# Fitting a minibinder to a SnoaL-like protein

A phenylalanine sits on a loop of this target, a bacterial SnoaL-like domain-containing protein, in a site that also includes two loops containing proline and leucine. Our binder is a 64-residue minibinder with two helices. All the structures and binding effects below are computed, and none has been measured.

Target sequence: MTTTDVHVVLEDWAAAWSSHDPERVLALFTDDCVYEEVTFGVVMRGRNELRAFAEAAFDAVPDFTFQLTSRFAGDSLAGIEWIMSGTHQGDFPGLPATGKRFSGIRGATIIEIVGGKIRRESDYWDAATFMKQVGLLPAP

Starting binder: SEKKVKLEFKLLWIKAAAKLVDRFEKEETDEASKGLFKKIKEWQKRTMGKVEKQYEEVLKEEKQ

The two are predicted to dock like this:
């Protein structure tokens, strides 16, 4: 797999998460994928658990947008930095809906690619700033 | 089942979110914040109870 092919997967990743279609997200992943939300310390294994996560995310924030701000890629590993924005309209499991907008929430993602699909992903992001913007943490 | 997986996902994530909120609460010294954290934790407890009941119903259906 070439570095150019990996960059296509990264663009597809950003597009899929911005599409609000869980099946488009799942199409990027292997059947045996491992998806880690490091910020929450949760690991999703396989497409069924990932589908549940994508559905919950889009139910909570139906207007998610992701903008890639930097990237690097080898033959099978990639890293991206991104900014997410949206409206916290629905409940996310364990976080009550607030109806408030958030913007410019920074994150980073590490991806392992096998056979043109994502086998493993780790997401790291600024939950504190998100929660402050939507009123789930006190602002200074 | 797909319904079962979704409920197990919700139970896992409610617990994870509760741990995250507890960590933020430990770092917070502002007295005005006590009401906010109490409200979030009460909501988490209610939601956990609802999801647990739904999960029990699914398990009951699968045994029959």

Changes are always made in the binder. Each variant is compared with its parent, the best design so far.

## 1. K10A and W43F

How does predicted affinity respond to K10A with W43F? It holds steady, and the parent stays. Binder position 10, in the first helix, only grazes target Pro93 as lysine or alanine. In the second helix, Phe43 covers the same target loop residues as tryptophan: Asp91, Gly94, Leu95 and Pro96. The smaller ring appears sufficient.

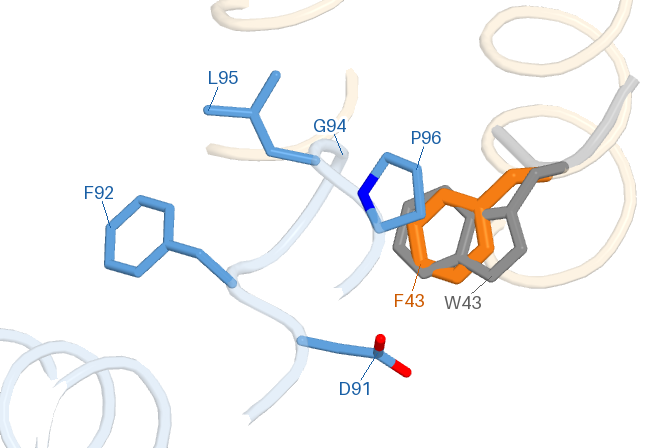
W43F beside target Asp91, Gly94, Leu95 and Pro96, with the old side chain gray, the new one orange and the target blue. Throughout, dashed lines are the polar contacts of just the one model drawn; the text follows the consensus of the predictions, so the two can differ.

## 2. A16M and E28P

Do A16M and E28P improve binding? No, the prediction is a regression. Methionine extends the first helix's reach from target Phe40 to Gly41 and Val42, but proline in the binder's connecting loop gives up glutamate's contact with target Pro138. Binder Val5 and Ile14 also lose contacts, suggesting that the helix shifts.

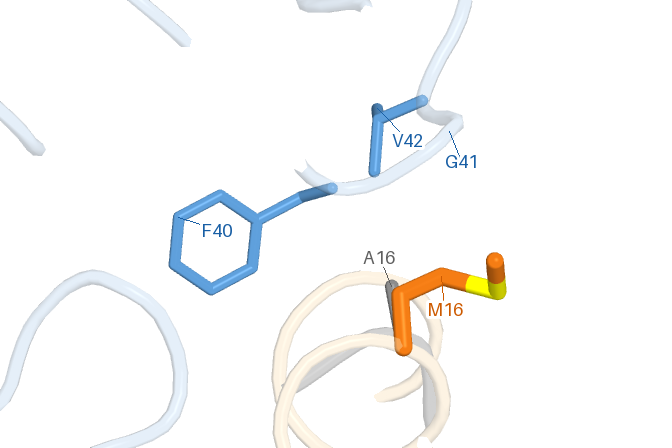
A16M with target Phe40, Gly41 and Val42.

## 3. F9W and F37W

Are F9W and F37W tolerated? No, predicted affinity is lost. Trp9 meets the same target residues as phenylalanine, Ala52, Phe53, Ala56 and Pro93, while Trp37 still lies against target Leu137 and Pro138. The larger rings find no new partners, and the contacts do not explain the loss.

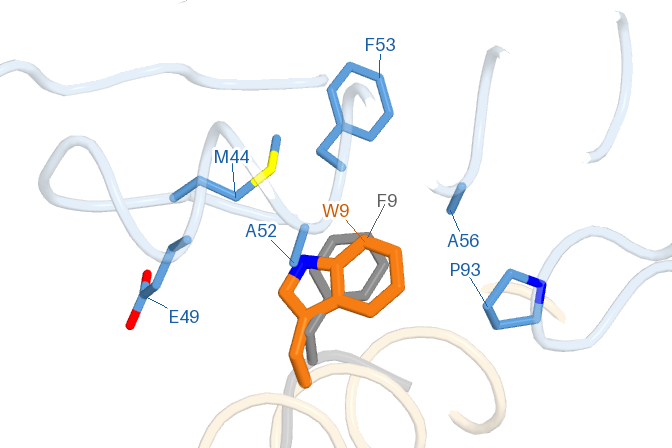
F9W with target Ala52, Phe53, Ala56 and Pro93.

## 4. S33I and I40V

What happens to predicted affinity with S33I and I40V? It falls sharply, and the binder can no longer be placed reliably. In the parent's second helix, Ser33 touches target Pro138 and Ile40 touches target Leu136. Isoleucine might crowd the first spot, or valine fall short at the second.

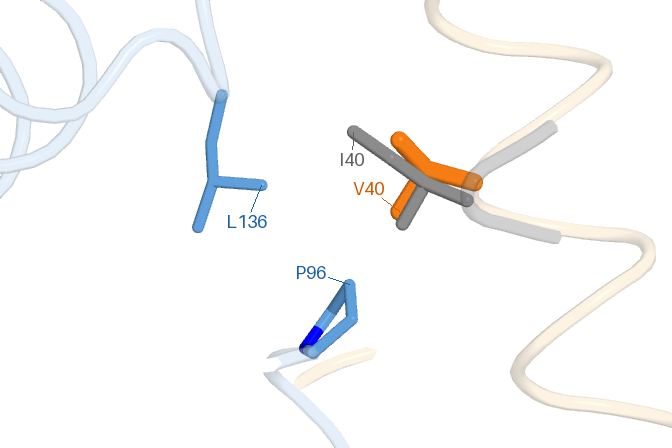
I40V with target Pro96 and Leu136.

## 5. A16G and W43Y

Is the variant with A16G and W43Y an improvement? No, it is predicted to bind less well. Tyr43 keeps tryptophan's loop contacts and adds a hydrogen bond to target Asp91. Gly16, however, lacks the methyl group that rested on target Phe40, and glycine tends to destabilize helices. Those costs may outweigh the new bond.

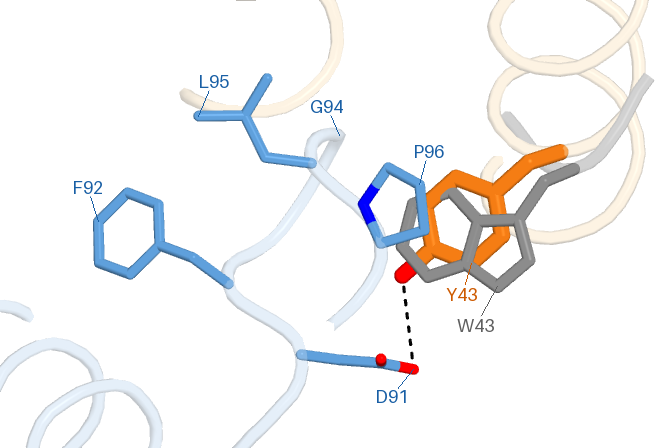
W43Y with target Asp91, Gly94, Leu95 and Pro96.

## 6. I14E and L20G

Can the binder accept I14E and L20G? No, predicted affinity drops steeply and no trustworthy pose emerges. In the parent's first helix, Ile14 covers target Pro93 and Gly94, and Leu20 meets target Phe40. One greasy side chain becomes charged and the other disappears, so either change could undermine the hydrophobic interface.

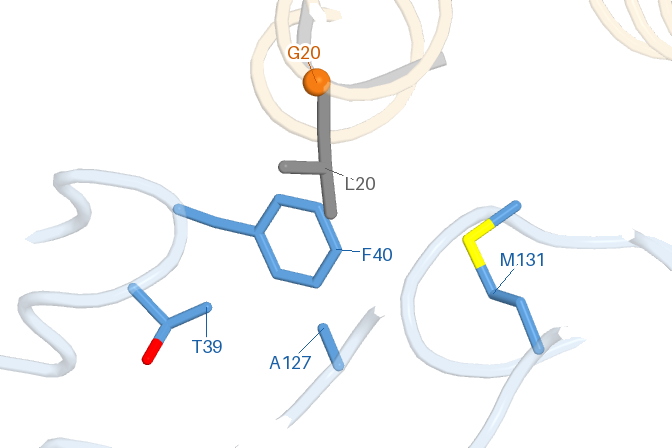
L20G with target Thr39, Phe40, Ala127 and Met131.

## 7. K6R and L36I

How do K6R and L36I affect predicted affinity? It stays about level, so the parent remains. Arginine preserves lysine's salt bridge to target Glu55. In the second helix, Ile36 trades leucine's contact with target Leu137 for Leu136 and Pro138. Both changes conserve the side chain's chemistry, which probably explains the tie.

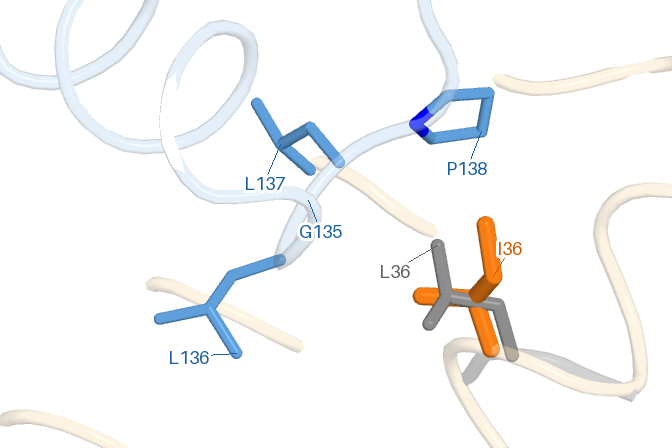
L36I with target Leu136, Leu137 and Pro138.

## 8. F9R and E28D

Do F9R and E28D make a better binder? No, predicted binding is neither better nor worse. Arg9 leaves phenylalanine's hydrophobic patch, forming a salt bridge with target Glu49 and a hydrogen bond to the backbone of target Val43. The shorter Asp28 only brushes target Pro138. Polar contacts seem able to stand in for the ring at position 9.

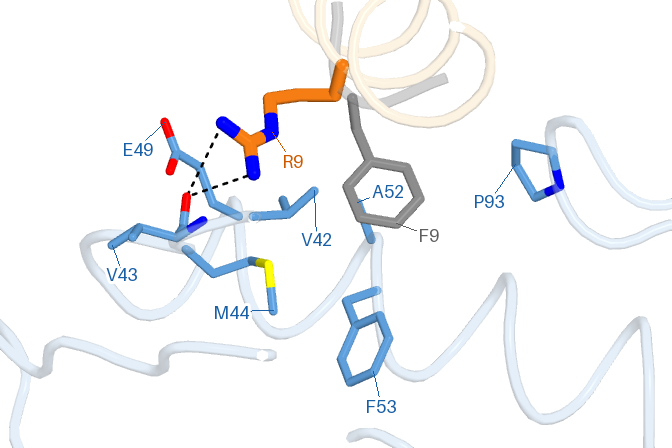
F9R with target Val43, Glu49, Ala52 and Phe53.

## 9. F24I and E28I

Does affinity survive F24I and E28I intact? No, it is predicted to decline. Late in the first helix, Phe24 spans target Ala128, Met131 and Leu137, whereas isoleucine reaches only Leu137. Ile28 loses glutamate's contact with target Pro138 and finds no lasting replacement. Hydrophobicity without the right shape seems insufficient here.

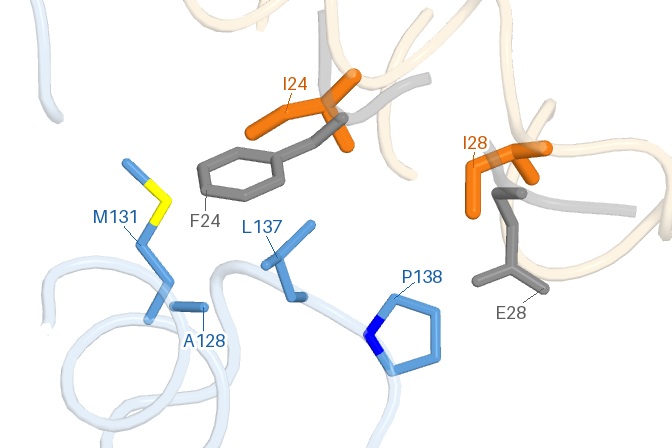
F24I and E28I with target Ala128, Met131, Leu137 and Pro138.

## 10. E28Y and W43F

Which way does predicted affinity move with E28Y and W43F? It rises, and this variant becomes the parent. Tyr28 leaves target Pro138 to lie against Leu137 and Lys132, hydrogen bonding to the lysine. Phe43 keeps tryptophan's partners, and binder Ile40 gains target Pro96. Since W43F was part of a tie in variant 1, tyrosine is the likelier contributor, though it is never tested alone.

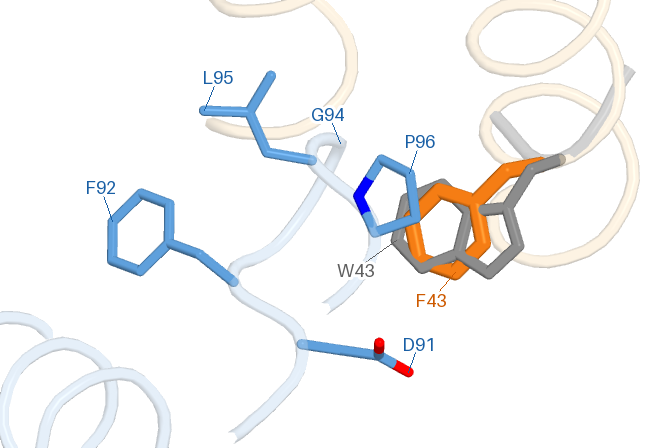
W43F with target Asp91, Gly94, Leu95 and Pro96.

## 11. L12I and F24H

Do L12I and F24H improve on the new parent? No, the prediction is about the same, and neither is kept. Ile12, in the first helix, touches target Val42 as leucine did. His24 loses target Ala127 but retains Ala128, Met131 and Leu137, suggesting that a flat ring suits this spot. Binder Tyr28 moves from target Lys132 and Leu137 to Pro138, so its hydrogen bond may be dispensable.

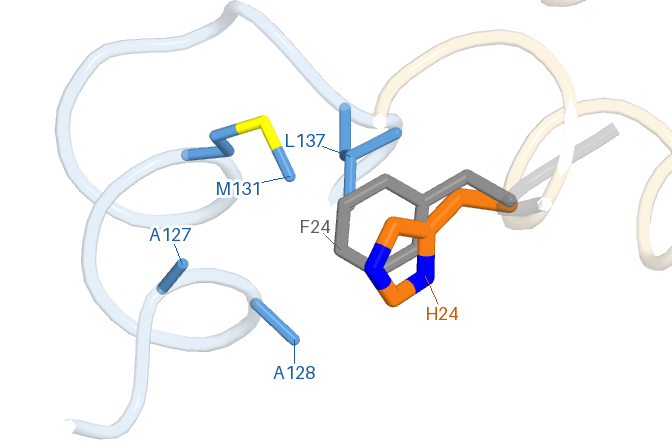
F24H with target Ala127, Ala128, Met131 and Leu137.

## 12. E2K and F37V

Are E2K and F37V tolerated? Yes, predicted affinity even improves, and both are carried forward. Near the binder's start, Glu2 grazed target Arg51, while lysine has no settled partner. Val37 gives up phenylalanine's contact with target Leu137, and neighboring binder Leu36 gains target Leu136. The smaller side chain may let the helix settle differently, but the contacts offer no clear explanation.

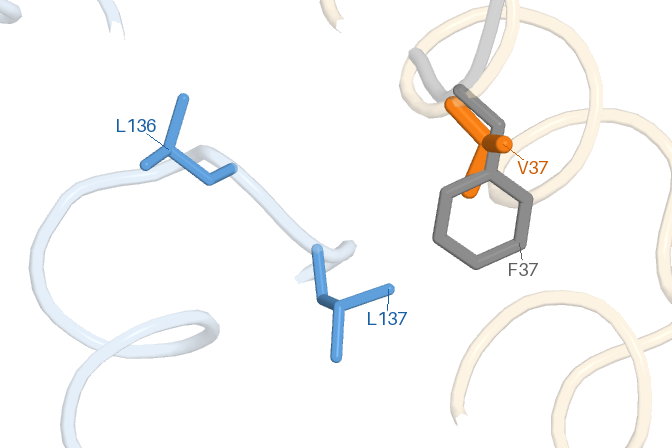
F37V with target Leu136 and Leu137.

## 13. F9V and F24Y

What do F9V and F24Y do to predicted affinity? It rises, and both pass into the next parent. Tyr24 loses target Ala127 but keeps the ring against Ala128, Met131 and Leu137, and adds a hydrogen bond to the Ala128 backbone. Val9 touches target Glu49 and Ala52, leaving the rest of phenylalanine's patch, and binder Val5 regains target Asn48 and Glu49. Either change could be responsible, and the gain comes despite binder Lys2 now lying near the like-charged target Arg51.

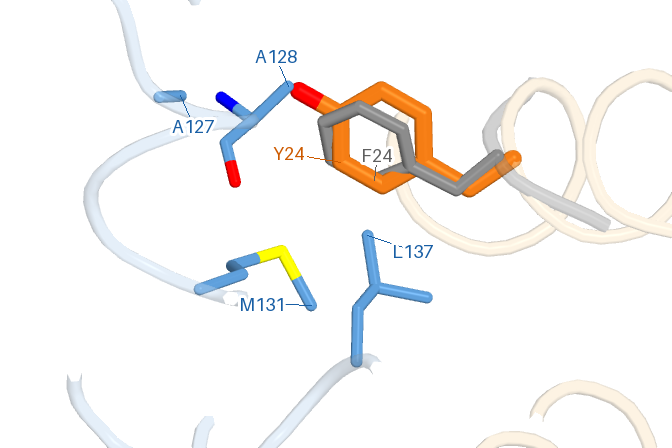
F24Y with target Ala127, Ala128, Met131 and Leu137.

## 14. L36W and I40V

Are L36W and I40V a step forward? No, the prediction is a large regression. Trp36 hydrogen bonds to the backbone of target Gly135 but loses leucine's contact with Leu136. Val40 also loses target Leu136 and only skims Pro96, while binder Tyr28 leaves target Lys132. Both variants containing I40V fare badly, hinting that isoleucine's extra carbon matters, although each carries another change.

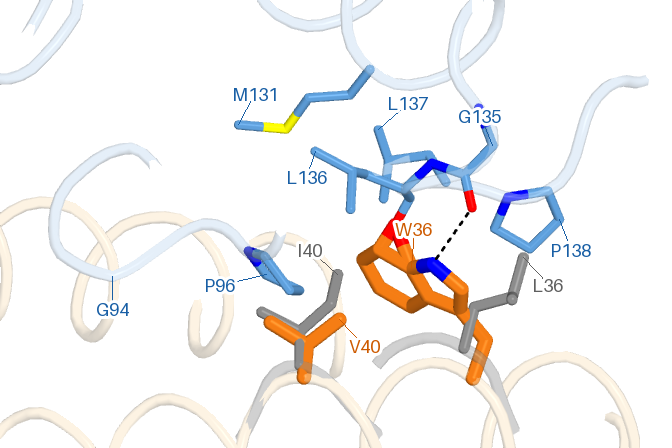
L36W and I40V with target Pro96, Gly135, Leu136, Leu137 and Pro138.

## 15. A17G and F43L

Can A17G and F43L be made without cost? No, much of the predicted affinity is lost. Ala17, in the first helix, sat against target Gly94 and Leu95, which glycine hardly reaches. Leu43 keeps only Pro96 of the target residues that the ring covered. Binder Lys10 and Ile14 also leave this loop. A new hydrogen bond from binder Thr47 to target Asp91 apparently cannot make up for the lost packing.

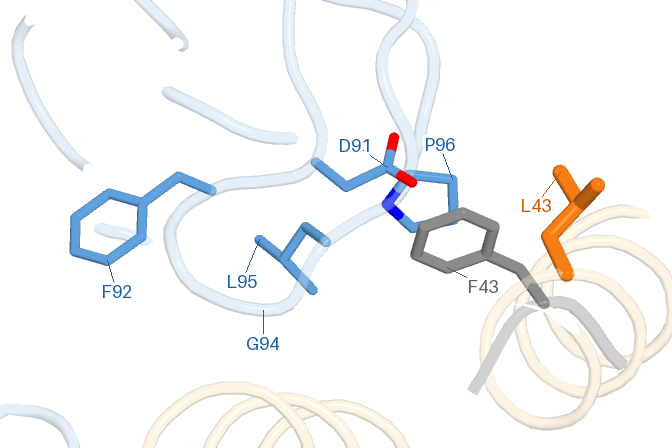
F43L with target Asp91, Gly94, Leu95 and Pro96.

## 16. V5I and Y24E

How does predicted affinity change with V5I and Y24E? It falls a long way, leaving the binder's position uncertain. V5I adds a carbon beside target Asn48 and Glu49. Y24E replaces the ring against target Ala128, Met131 and Leu137 with a negative charge. That mismatch is the more plausible cause, though the two changes cannot be separated.

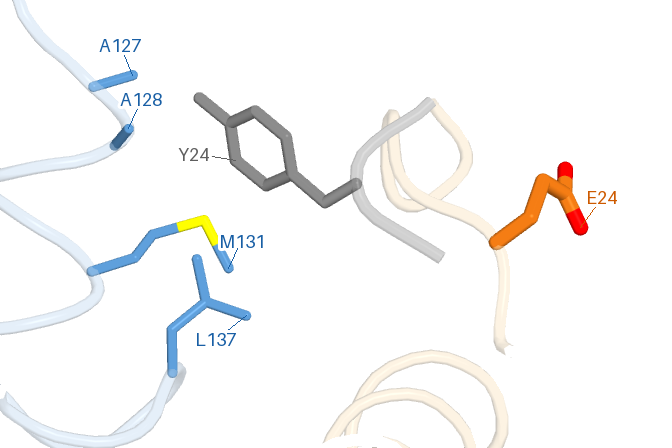
Y24E laid onto the parent's pose, with target Ala127, Ala128, Met131 and Leu137.

## 17. W13M and A16W

Do W13M and A16W strengthen binding? No, it is predicted to be far weaker. In the first helix, Trp13 reaches target Glu37, Phe40, Val42, Met44, Phe53, Phe92 and Pro93. Methionine keeps only Phe53 and Pro93 and adds Ala56. Trp16 touches target Val42 as well as alanine's partner Phe40, but a ring there seems unable to replace one filling the pocket.

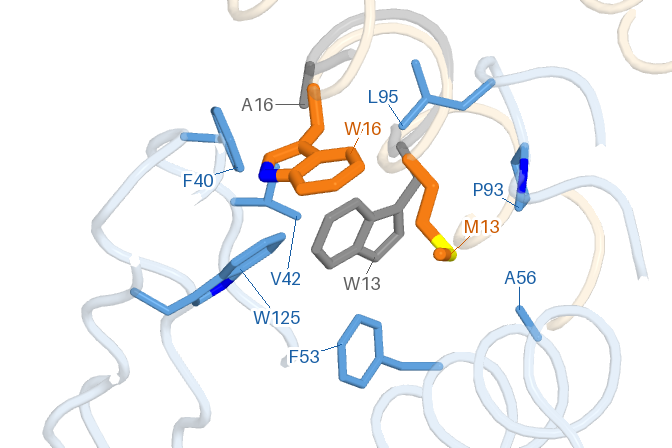
W13M and A16W with target Phe40, Val42, Phe53, Ala56 and Pro93.

## What this target wants

The best design is variant 13, which carries E2K, F9V, F24Y, E28Y, F37V and W43F. It has a confidently modelled interface and is predicted to bind far better than the start.

Final binder: SKKKVKLEVKLLWIKAAAKLVDRYEKEYTDEASKGLVKKIKEFQKRTMGKVEKQYEEVLKEEKQ

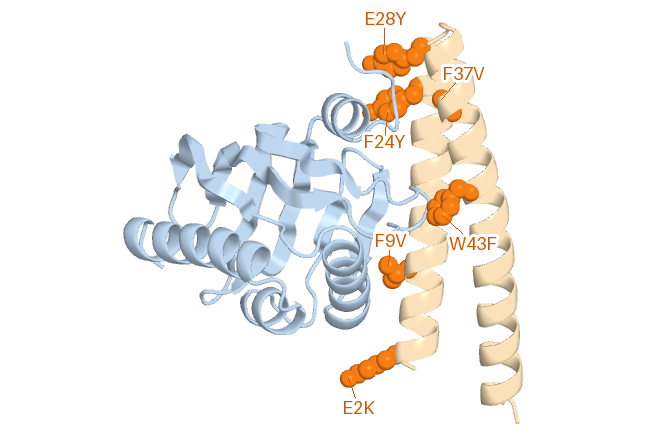
The final complex, with the target pale blue, the binder pale orange and the side chains that differ from the start as orange spheres.

Because the changes came in pairs, lessons about single positions are inferences. The predictions favor a hydrophobic face built around binder Trp13, among target Phe40, Met44, Phe53 and Phe92. Alanines at binder positions 16 and 17, with Ile14 and Leu20, complete the fit against target Phe40 and the loop from Pro93 to Leu95.

They also favor rings at binder positions 24, 28 and 43: tyrosine against target Ala128 and Met131, tyrosine beside target Lys132 and Leu137, and phenylalanine or tryptophan across target Gly94 to Pro96. Binder Leu36 and Ile40 supply aliphatic cover for target Leu136. At the edges, valine suffices at binder positions 9 and 37, and position 6 accepts lysine or arginine.

The predictions argue against glycine on the first helix's binding face, negative charge at binder positions 14 and 24, shortening Ile40, and giving up the rings at 13, 24 or 43. Extra bulk at binder positions 9, 16, 36 and 37 appears only in weaker variants, and a new hydrogen bond is no guarantee of a predicted gain when hydrophobic packing is lost with it.